A single arginine, projecting from a helix of a TusA family sulfurtransferase, offers a binder two kinds of chemistry: a charged tip to pair with and a long side chain to lean against. Our starting nanobody is modelled using both.

The target sequence: MSDIRPVEFDWSDECIDEADLQAIVDAYLRSDRERKDALCAAAGIAYIADTRGLRCPFPVREMRSVLISMSYGDKIVLLTDDPVAKIDIPHAVMEDSNYLRVRIGIETAEVFLIEKS

The starting nanobody: QVQLVESGGGLVQAGGSLRLSCAASGRTSSLLVRGWFRQAPGKEREFVAAINGVFNETYYADSVKGRFTISRDNAKNTVYLQMNSLKPEDTAVYYCAASNDVYGDADDPEGYNYWGQGTQVTVSS

Structure prediction before any mutation:
Amino acid sequence: MSDIRPVEFDWSDECIDEADLQAIVDAYLRSDRERKDALCAAAGIAYIADTRGLRCPFPVREMRSVLISMSYGDKIVLLTDDPVAKIDIPHAVMEDSNYLRVRIGIETAEVFLIEKS
Amino acid sequence: QVQLVESGGGLVQAGGSLRLSCAASGRTSSLLVRGWFRQAPGKEREFVAAINGVFNETYYADSVKGRFTISRDNAKNTVYLQMNSLKPEDTAVYYCAASNDVYGDADDPEGYNYWGQGTQVTVSS
């Protein structure tokens, strides 16, 4: 009864693992804006925040700004290449009572899958 | 993980029709591209059709264009292959497959991460 996602394109994904996150991010980074939106919708990801090139405190601020607008249970992805943000993001997620579901490294960034609590 | 289960195979007369189903279970983020391949005795596995559900694109082998239609029911997490105007040379084991690589070549079996067990289709003259 508390399912908050639309059922029309029900690619229900109750668990995105590291390999899926890697594939989603790789495709996202190769896509134009229209395809980026389609990919996020299909993967059940509400937003991807690409904060590469930004330094503390901006990656955490961007993450928090995005999460304020999300509904409970929404998943977002954050990319960062800032060594400080790699430490600060897990702490901020915990501090804000959200869930860090998956963490992977890719060639250009650390990637975090975060679920709004 | 992901499991794919084909059904709907059987014996059919030439000129007839058959609909194959591929039901998927497990996490759907691994199922972004769905394909059908087939393998006849003594031959290599060959591409039949694929659907990229993210970009809403379909692909067909030349030998089946106009006769076969791939479709997807997202609510049931199931992909169908409608096979019309069947010929004896369509006789094969049909396999469904899935990939999380939306930019991979749809006709390359090496690009598919998950495979079903196969369902036999036999077309008699």

Every structure and outcome here is a computer prediction, with nothing measured at the bench. Numbering runs sequentially along each chain, without an antibody scheme.

That arginine, Arg35, meets Phe55 and Glu57 from CDR2, the second of the nanobody's three binding loops. CDR1 reaches the target's acidic Asp17 and Asp20, while CDR3 lies along its Ala23, Ala27, Arg30 and Ser31. Each candidate mutates the current lead, initially this nanobody.

## Aromatics in two loops

What do Ser29Phe in CDR1 and Asn100Ser and Tyr103Trp in CDR3 do together? The candidate is expected to be a weaker binder. It cannot be placed reliably on the target, so the cause is unclear, though it loses the tyrosine hydroxyl suited to bonding with target Ser31.

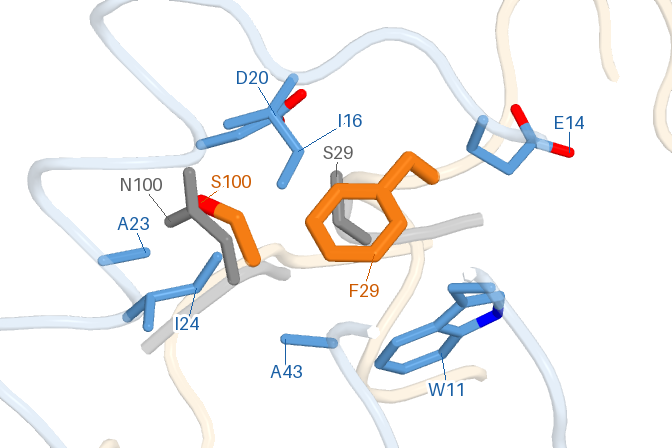
Ser29Phe and Asn100Ser near target Ile16, Asp20 and Ala23, with old side chains gray, new ones orange and target residues blue. Only one of the repeated predictions is pictured each time, with dashes for its possible hydrogen bonds; the text counts only contacts that most of the models share.

## Three amides

How about Arg27Gln and Ser29Gln in CDR1, with Tyr103Asn? These mutations are computed to be unfavorable, and no dependable structure emerges. Neutral glutamine cannot reproduce Arg27's salt bridges to target Asp17 and Asp20, and asparagine lacks tyrosine's ring. Either loss could matter.

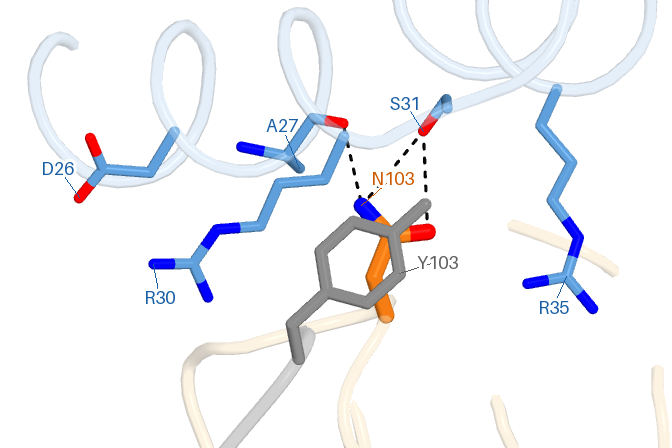
Tyr103Asn beside target Ala27, Arg30 and Ser31.

## Two branched side chains

Do Ser29Ile in CDR1 and Ala106Val in CDR3 help? Yes, this candidate is expected to be a stronger binder, and it becomes the current lead. Ser29 only grazes target Ile16 and Asp20, whereas isoleucine settles against Asp20, Ile24 and Ala43. Position 106 makes no lasting contact either way, so nonpolar packing at 29 is the likelier explanation, though it is not tested alone.

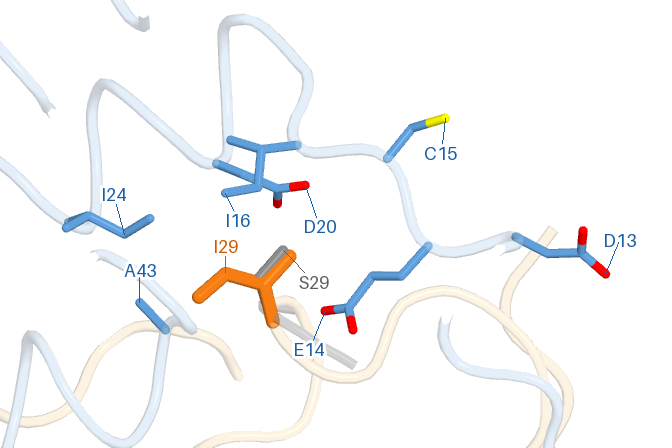
Ser29Ile among target Asp20, Ile24 and Ala43.

## Hydroxyls to hydrocarbons

What follows from Thr28Val and Ser30Ile in CDR1, plus Tyr103Leu? A weaker binder is expected, with an uncertain placement. In the current lead, Thr28 rests on target Trp11, Ser30 brushes Asp20 and Tyr103 hydrogen-bonds to Ser31. Pure hydrocarbons may be poor partners for those last two polar residues.

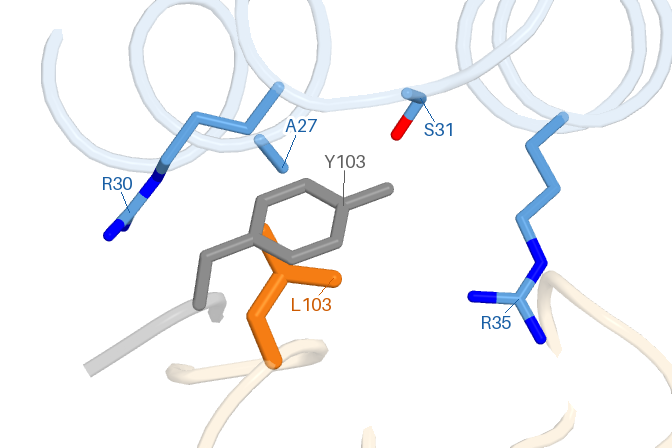
Tyr103Leu near target Ala27, Arg30 and Ser31.

## A side chain at 53

Is there room for Gly53Leu in CDR2? The mutation is computed to be favorable and joins the current lead. Glycine has no consistent partner, but leucine reaches target Phe9, and the binder's Phe55 gains contact with target Leu39. Covering more nonpolar surface plausibly explains the gain.

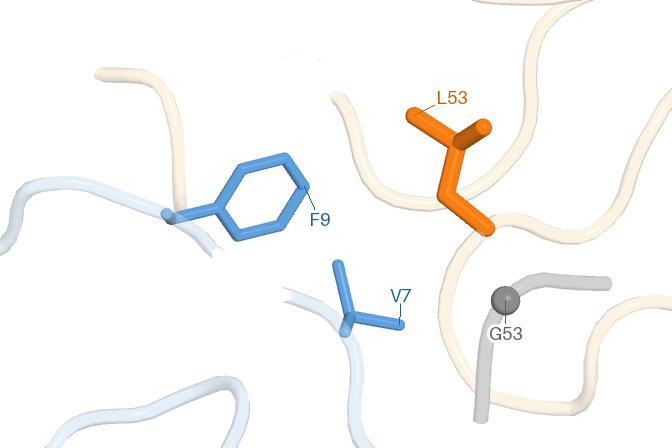
Gly53Leu with target Val7 and Phe9.

## Positions 26 and 55

How does Gly26Asp in CDR1 fare alongside Phe55Ile? The pair is computed to be strongly unfavorable, and the new contacts are unresolved. Gly26 skims target Glu14, which might repel an aspartate, while isoleucine may not span target Arg35 and Leu39 as the phenyl ring does.

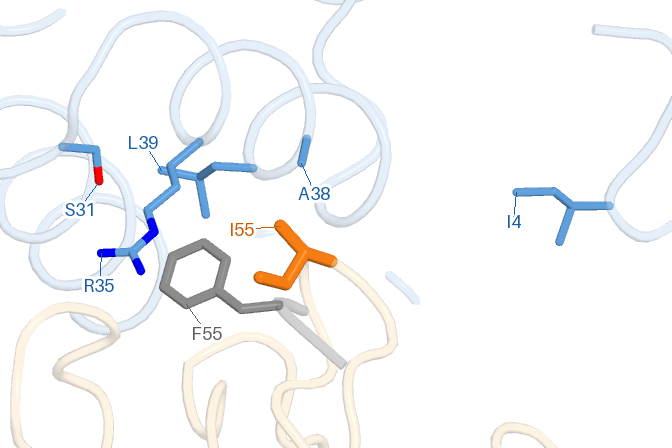
Phe55Ile near target Arg35, Ala38 and Leu39.

## Two oxygen atoms

What if Ser30Ala and Tyr103Phe each remove a hydroxyl? This candidate is expected to be a much weaker binder. The ring at 103 still lies against target Ala27 and Arg30, but its hydrogen bond to Ser31 disappears, as does the one from position 30 to Asp20. At least one of these bonds probably matters a good deal, though the pair cannot tell us which.

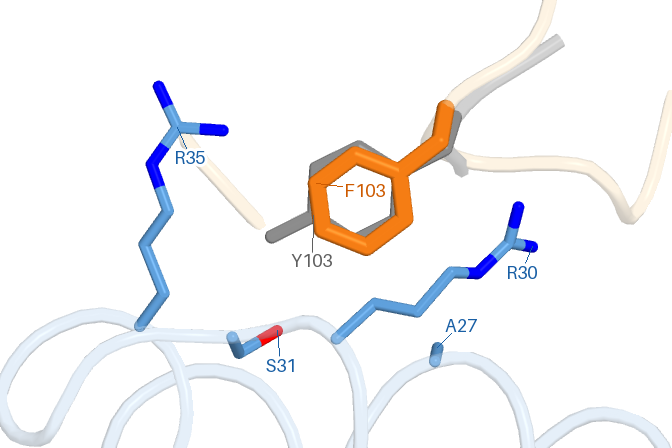
Tyr103Phe beside target Ala27, Arg30 and Ser31.

## A charge at 113

Does Asn113Asp, late in CDR3, make a difference? It is computed to be about neutral and is not kept. Neither side chain engages the target consistently, so the new charge presumably has little to act on.

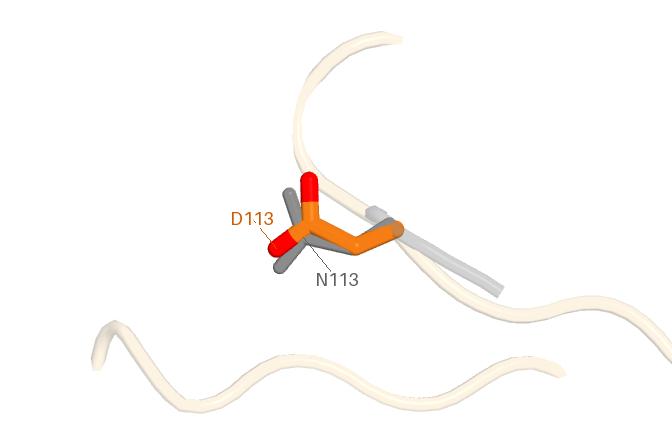
Asn113Asp, with no target residue close enough to draw.

## Redistributing bulk

What happens with Leu32Phe in CDR1 and Asn100Ser and Val102Ala in CDR3? The result is expected to be a much stronger binder, and all three mutations enter the current lead.

Leu32 has no stable contact, but phenylalanine nestles against target Ala23, Ile24 and Leu39. Asn100 previously met Ala23 and Val102 met Leu39, and their smaller replacements only brush the target. The nanobody shifts, pressing Ser30 against target Asp20 and drawing Ile29 off Ile24. Trimming CDR3 may let the ring occupy this nonpolar patch, but the credit belongs to the combination.

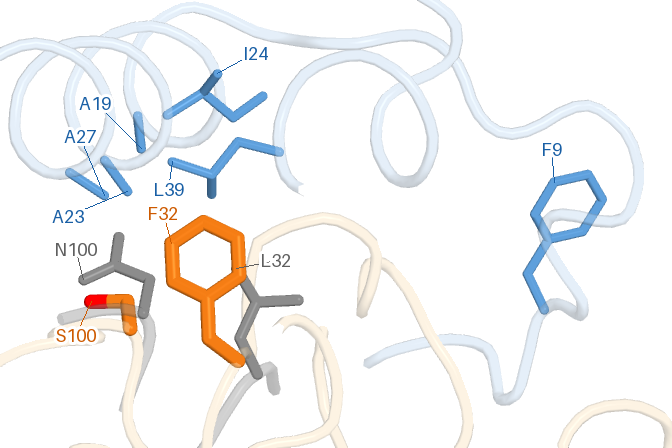
Leu32Phe and Asn100Ser by target Ala23, Ile24 and Leu39.

## Positions 29, 30 and 55

Can Ile29Leu, Ser30Asn and Phe55Glu build on that? No, they are computed to be highly unfavorable, leaving no trustworthy arrangement. Glutamate could in principle pair with target Arg35, but it suits Leu39 poorly. The CDR1 mutations may also disturb Ile29's packing and Ser30's hydrogen bond around target Asp20.

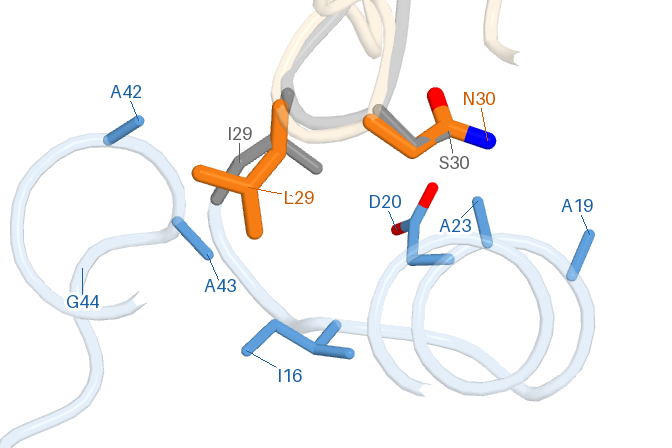
Ile29Leu and Ser30Asn near target Ile16, Asp20 and Ala43.

## Tryptophan at 101

What does Asp101Trp bring to CDR3? It is expected to give a weaker binder. Aspartate lightly touches target Arg30, while tryptophan finds no steady partner. Elsewhere, CDR1 gains contacts with target Trp11 but loses packing against Asp17, Ile24 and Ala43, apparently a poor exchange.

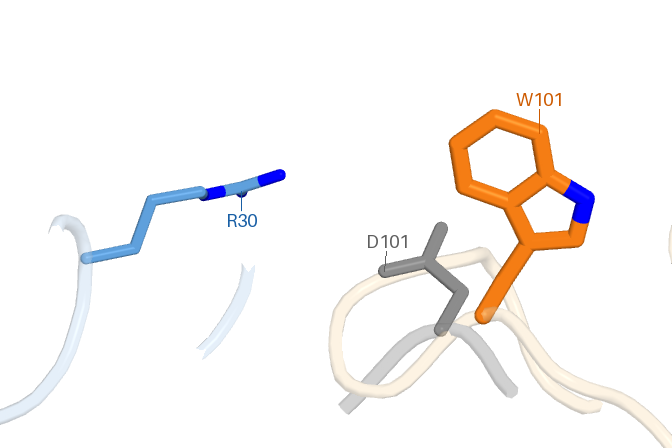
Asp101Trp beside target Arg30.

## Reworking CDR1

Where do Gly26Tyr, Arg27Gly and Phe32Asn take the design? A far weaker binder is expected, and its position is unsettled. Glycine cannot form Arg27's salt bridges, and polar asparagine seems ill suited to Phe32's place on target Ala23, Ile24 and Leu39. The tyrosine's contribution is unknown.

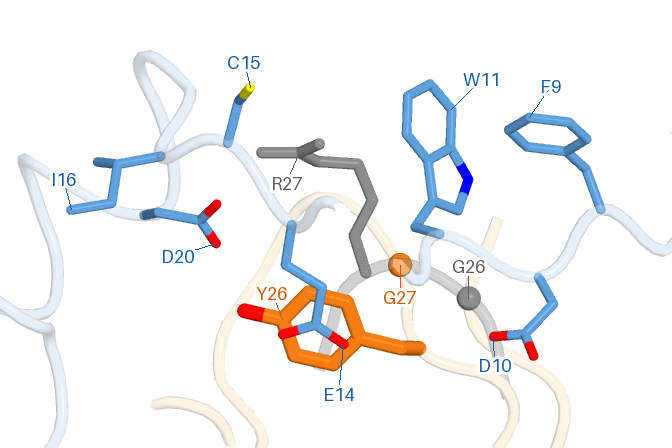
Arg27Gly and Gly26Tyr laid onto the earlier design's pose, near target Glu14, Cys15 and Asp20.

## Tyrosine at 55

Is Phe55Tyr, which adds just a hydroxyl, an improvement? It is computed to be unfavorable. The ring keeps target Arg35 and gains a hydrogen bond to Ser31, but loses Leu39. The new bond seemingly fails to repay the lost nonpolar contact.

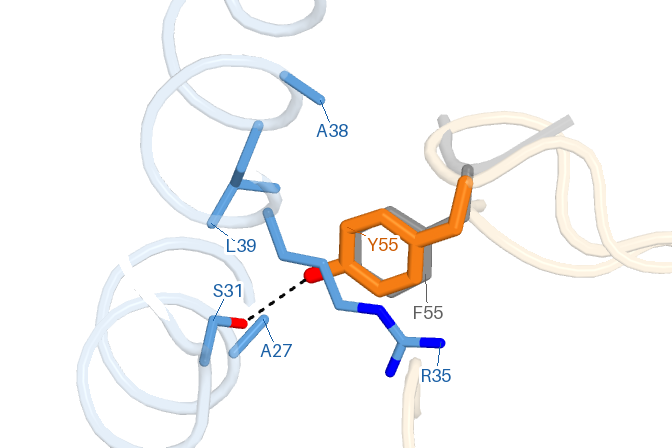
Phe55Tyr among target Ser31, Arg35 and Leu39.

## Histidine at 55

And Phe55His? This candidate is expected to be a much weaker binder. There is no reliable complex to inspect, but a smaller, more polar ring probably covers target Arg35 and Leu39 less well.

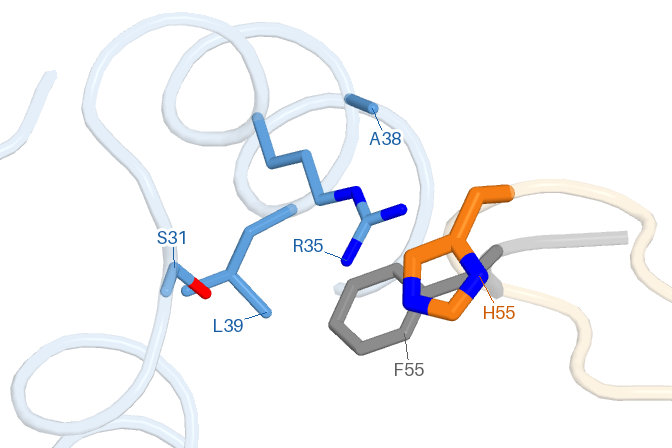
Phe55His near target Arg35 and Leu39.

## A pair of leucines

Would Thr28Leu and Phe55Leu suit the site? They are computed to be strongly unfavorable, with no clear binding geometry. Thr28 now only skirts target Glu14, whereas Phe55 sits against Arg35 and Leu39. That points toward the lost ring, without excluding an effect at 28.

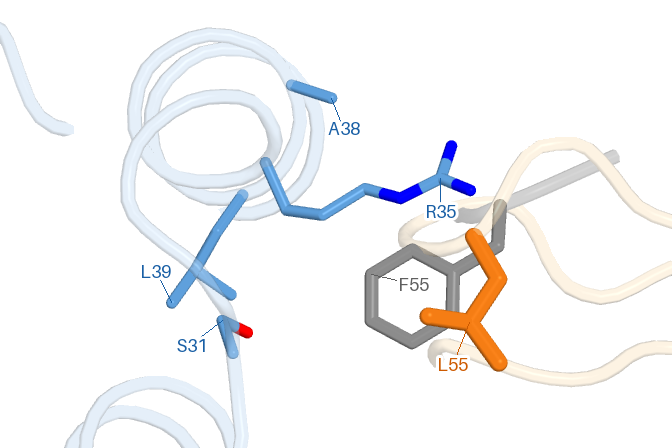
Phe55Leu beside target Arg35, Ala38 and Leu39.

## Positions 26, 27 and 101

How do Gly26His, Arg27Lys and Asp101Ser perform? A much weaker binder is expected. The nanobody shifts, and lysine lies against target Glu14, giving up arginine's salt bridges to Asp17 and Asp20 and its hydrogen bond to the Cys15 backbone. Positions 26 and 101 lose their faint contacts too. Positive charge alone may not replace arginine's forked tip, although the other mutations could contribute.

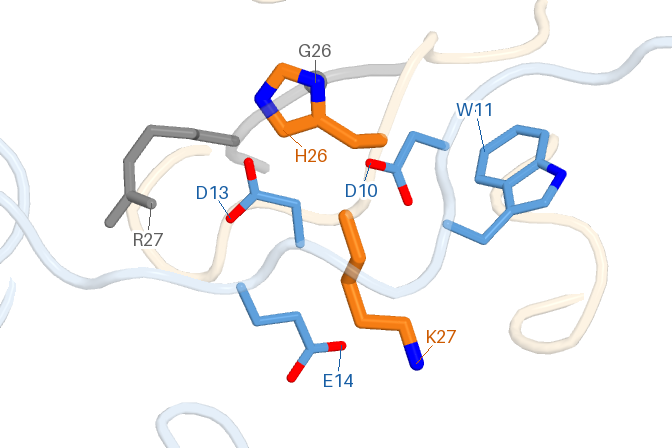
Arg27Lys and Gly26His near target Trp11 and Glu14, with the old binder laid onto the new pose.

## Across CDR2 and CDR3

What of Phe55Val, Ser100Thr and Tyr103His? The combination is computed to be very unfavorable, and its contacts cannot be trusted. Ser100 has little contact to lose, so shrinking both aromatics beside target Arg35 is a plausible cause.

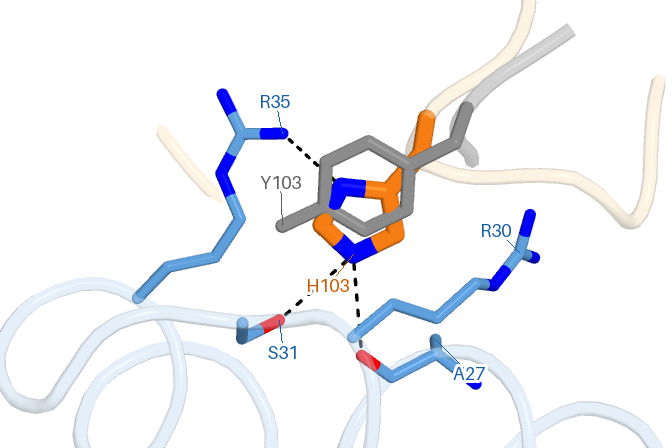
Tyr103His by target Arg30, Ser31 and Arg35.

## What this target wants

The best design carries Ser29Ile, Leu32Phe, Gly53Leu, Asn100Ser, Val102Ala and Ala106Val. Its interface is confidently modelled, and it is expected to be a much stronger binder than the start.

Its sequence: QVQLVESGGGLVQAGGSLRLSCAASGRTISLFVRGWFRQAPGKEREFVAAINLVFNETYYADSVKGRFTISRDNAKNTVYLQMNSLKPEDTAVYYCAASSDAYGDVDDPEGYNYWGQGTQVTVSS

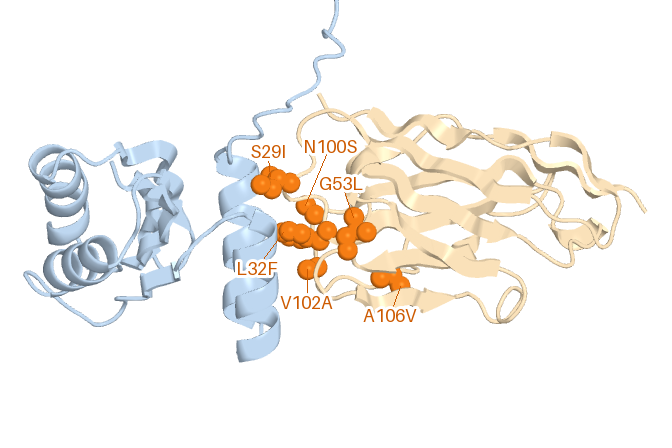
The final complex, with the target pale blue, the binder pale orange and side chains that differ from the start as orange spheres.

The predictions favor nonpolar coverage of the target's helices: binder Ile29 against Ile16 and Ala43, Phe32 against Ala23, Ile24 and Leu39, and Val54 against Ala38, Leu39 and Ala42. Small residues at 100 and 102 accompany Phe32. Leucine is preferred to glycine at 53, although its contact with target Phe9 is not among the final design's main ones.

Polar contacts flank this patch. The favored binder has Arg27 pairing with target Asp17 and Asp20, Ser30 bonding to Asp20, Glu57 pairing with Arg35, and Tyr103 bonding to Ser31 while its ring covers Ala27 and Arg30. Support for positions 27, 30 and 103 comes from combined mutations, and 54 and 57 are never varied.

The clearest preference is for phenylalanine at 55, between target Arg35 and Leu39, where even tyrosine and histidine fall short as single mutations. The predictions argue against replacing that ring, putting tryptophan at 101, giving up Arg27, or stripping the hydroxyls from Ser30 and Tyr103 together.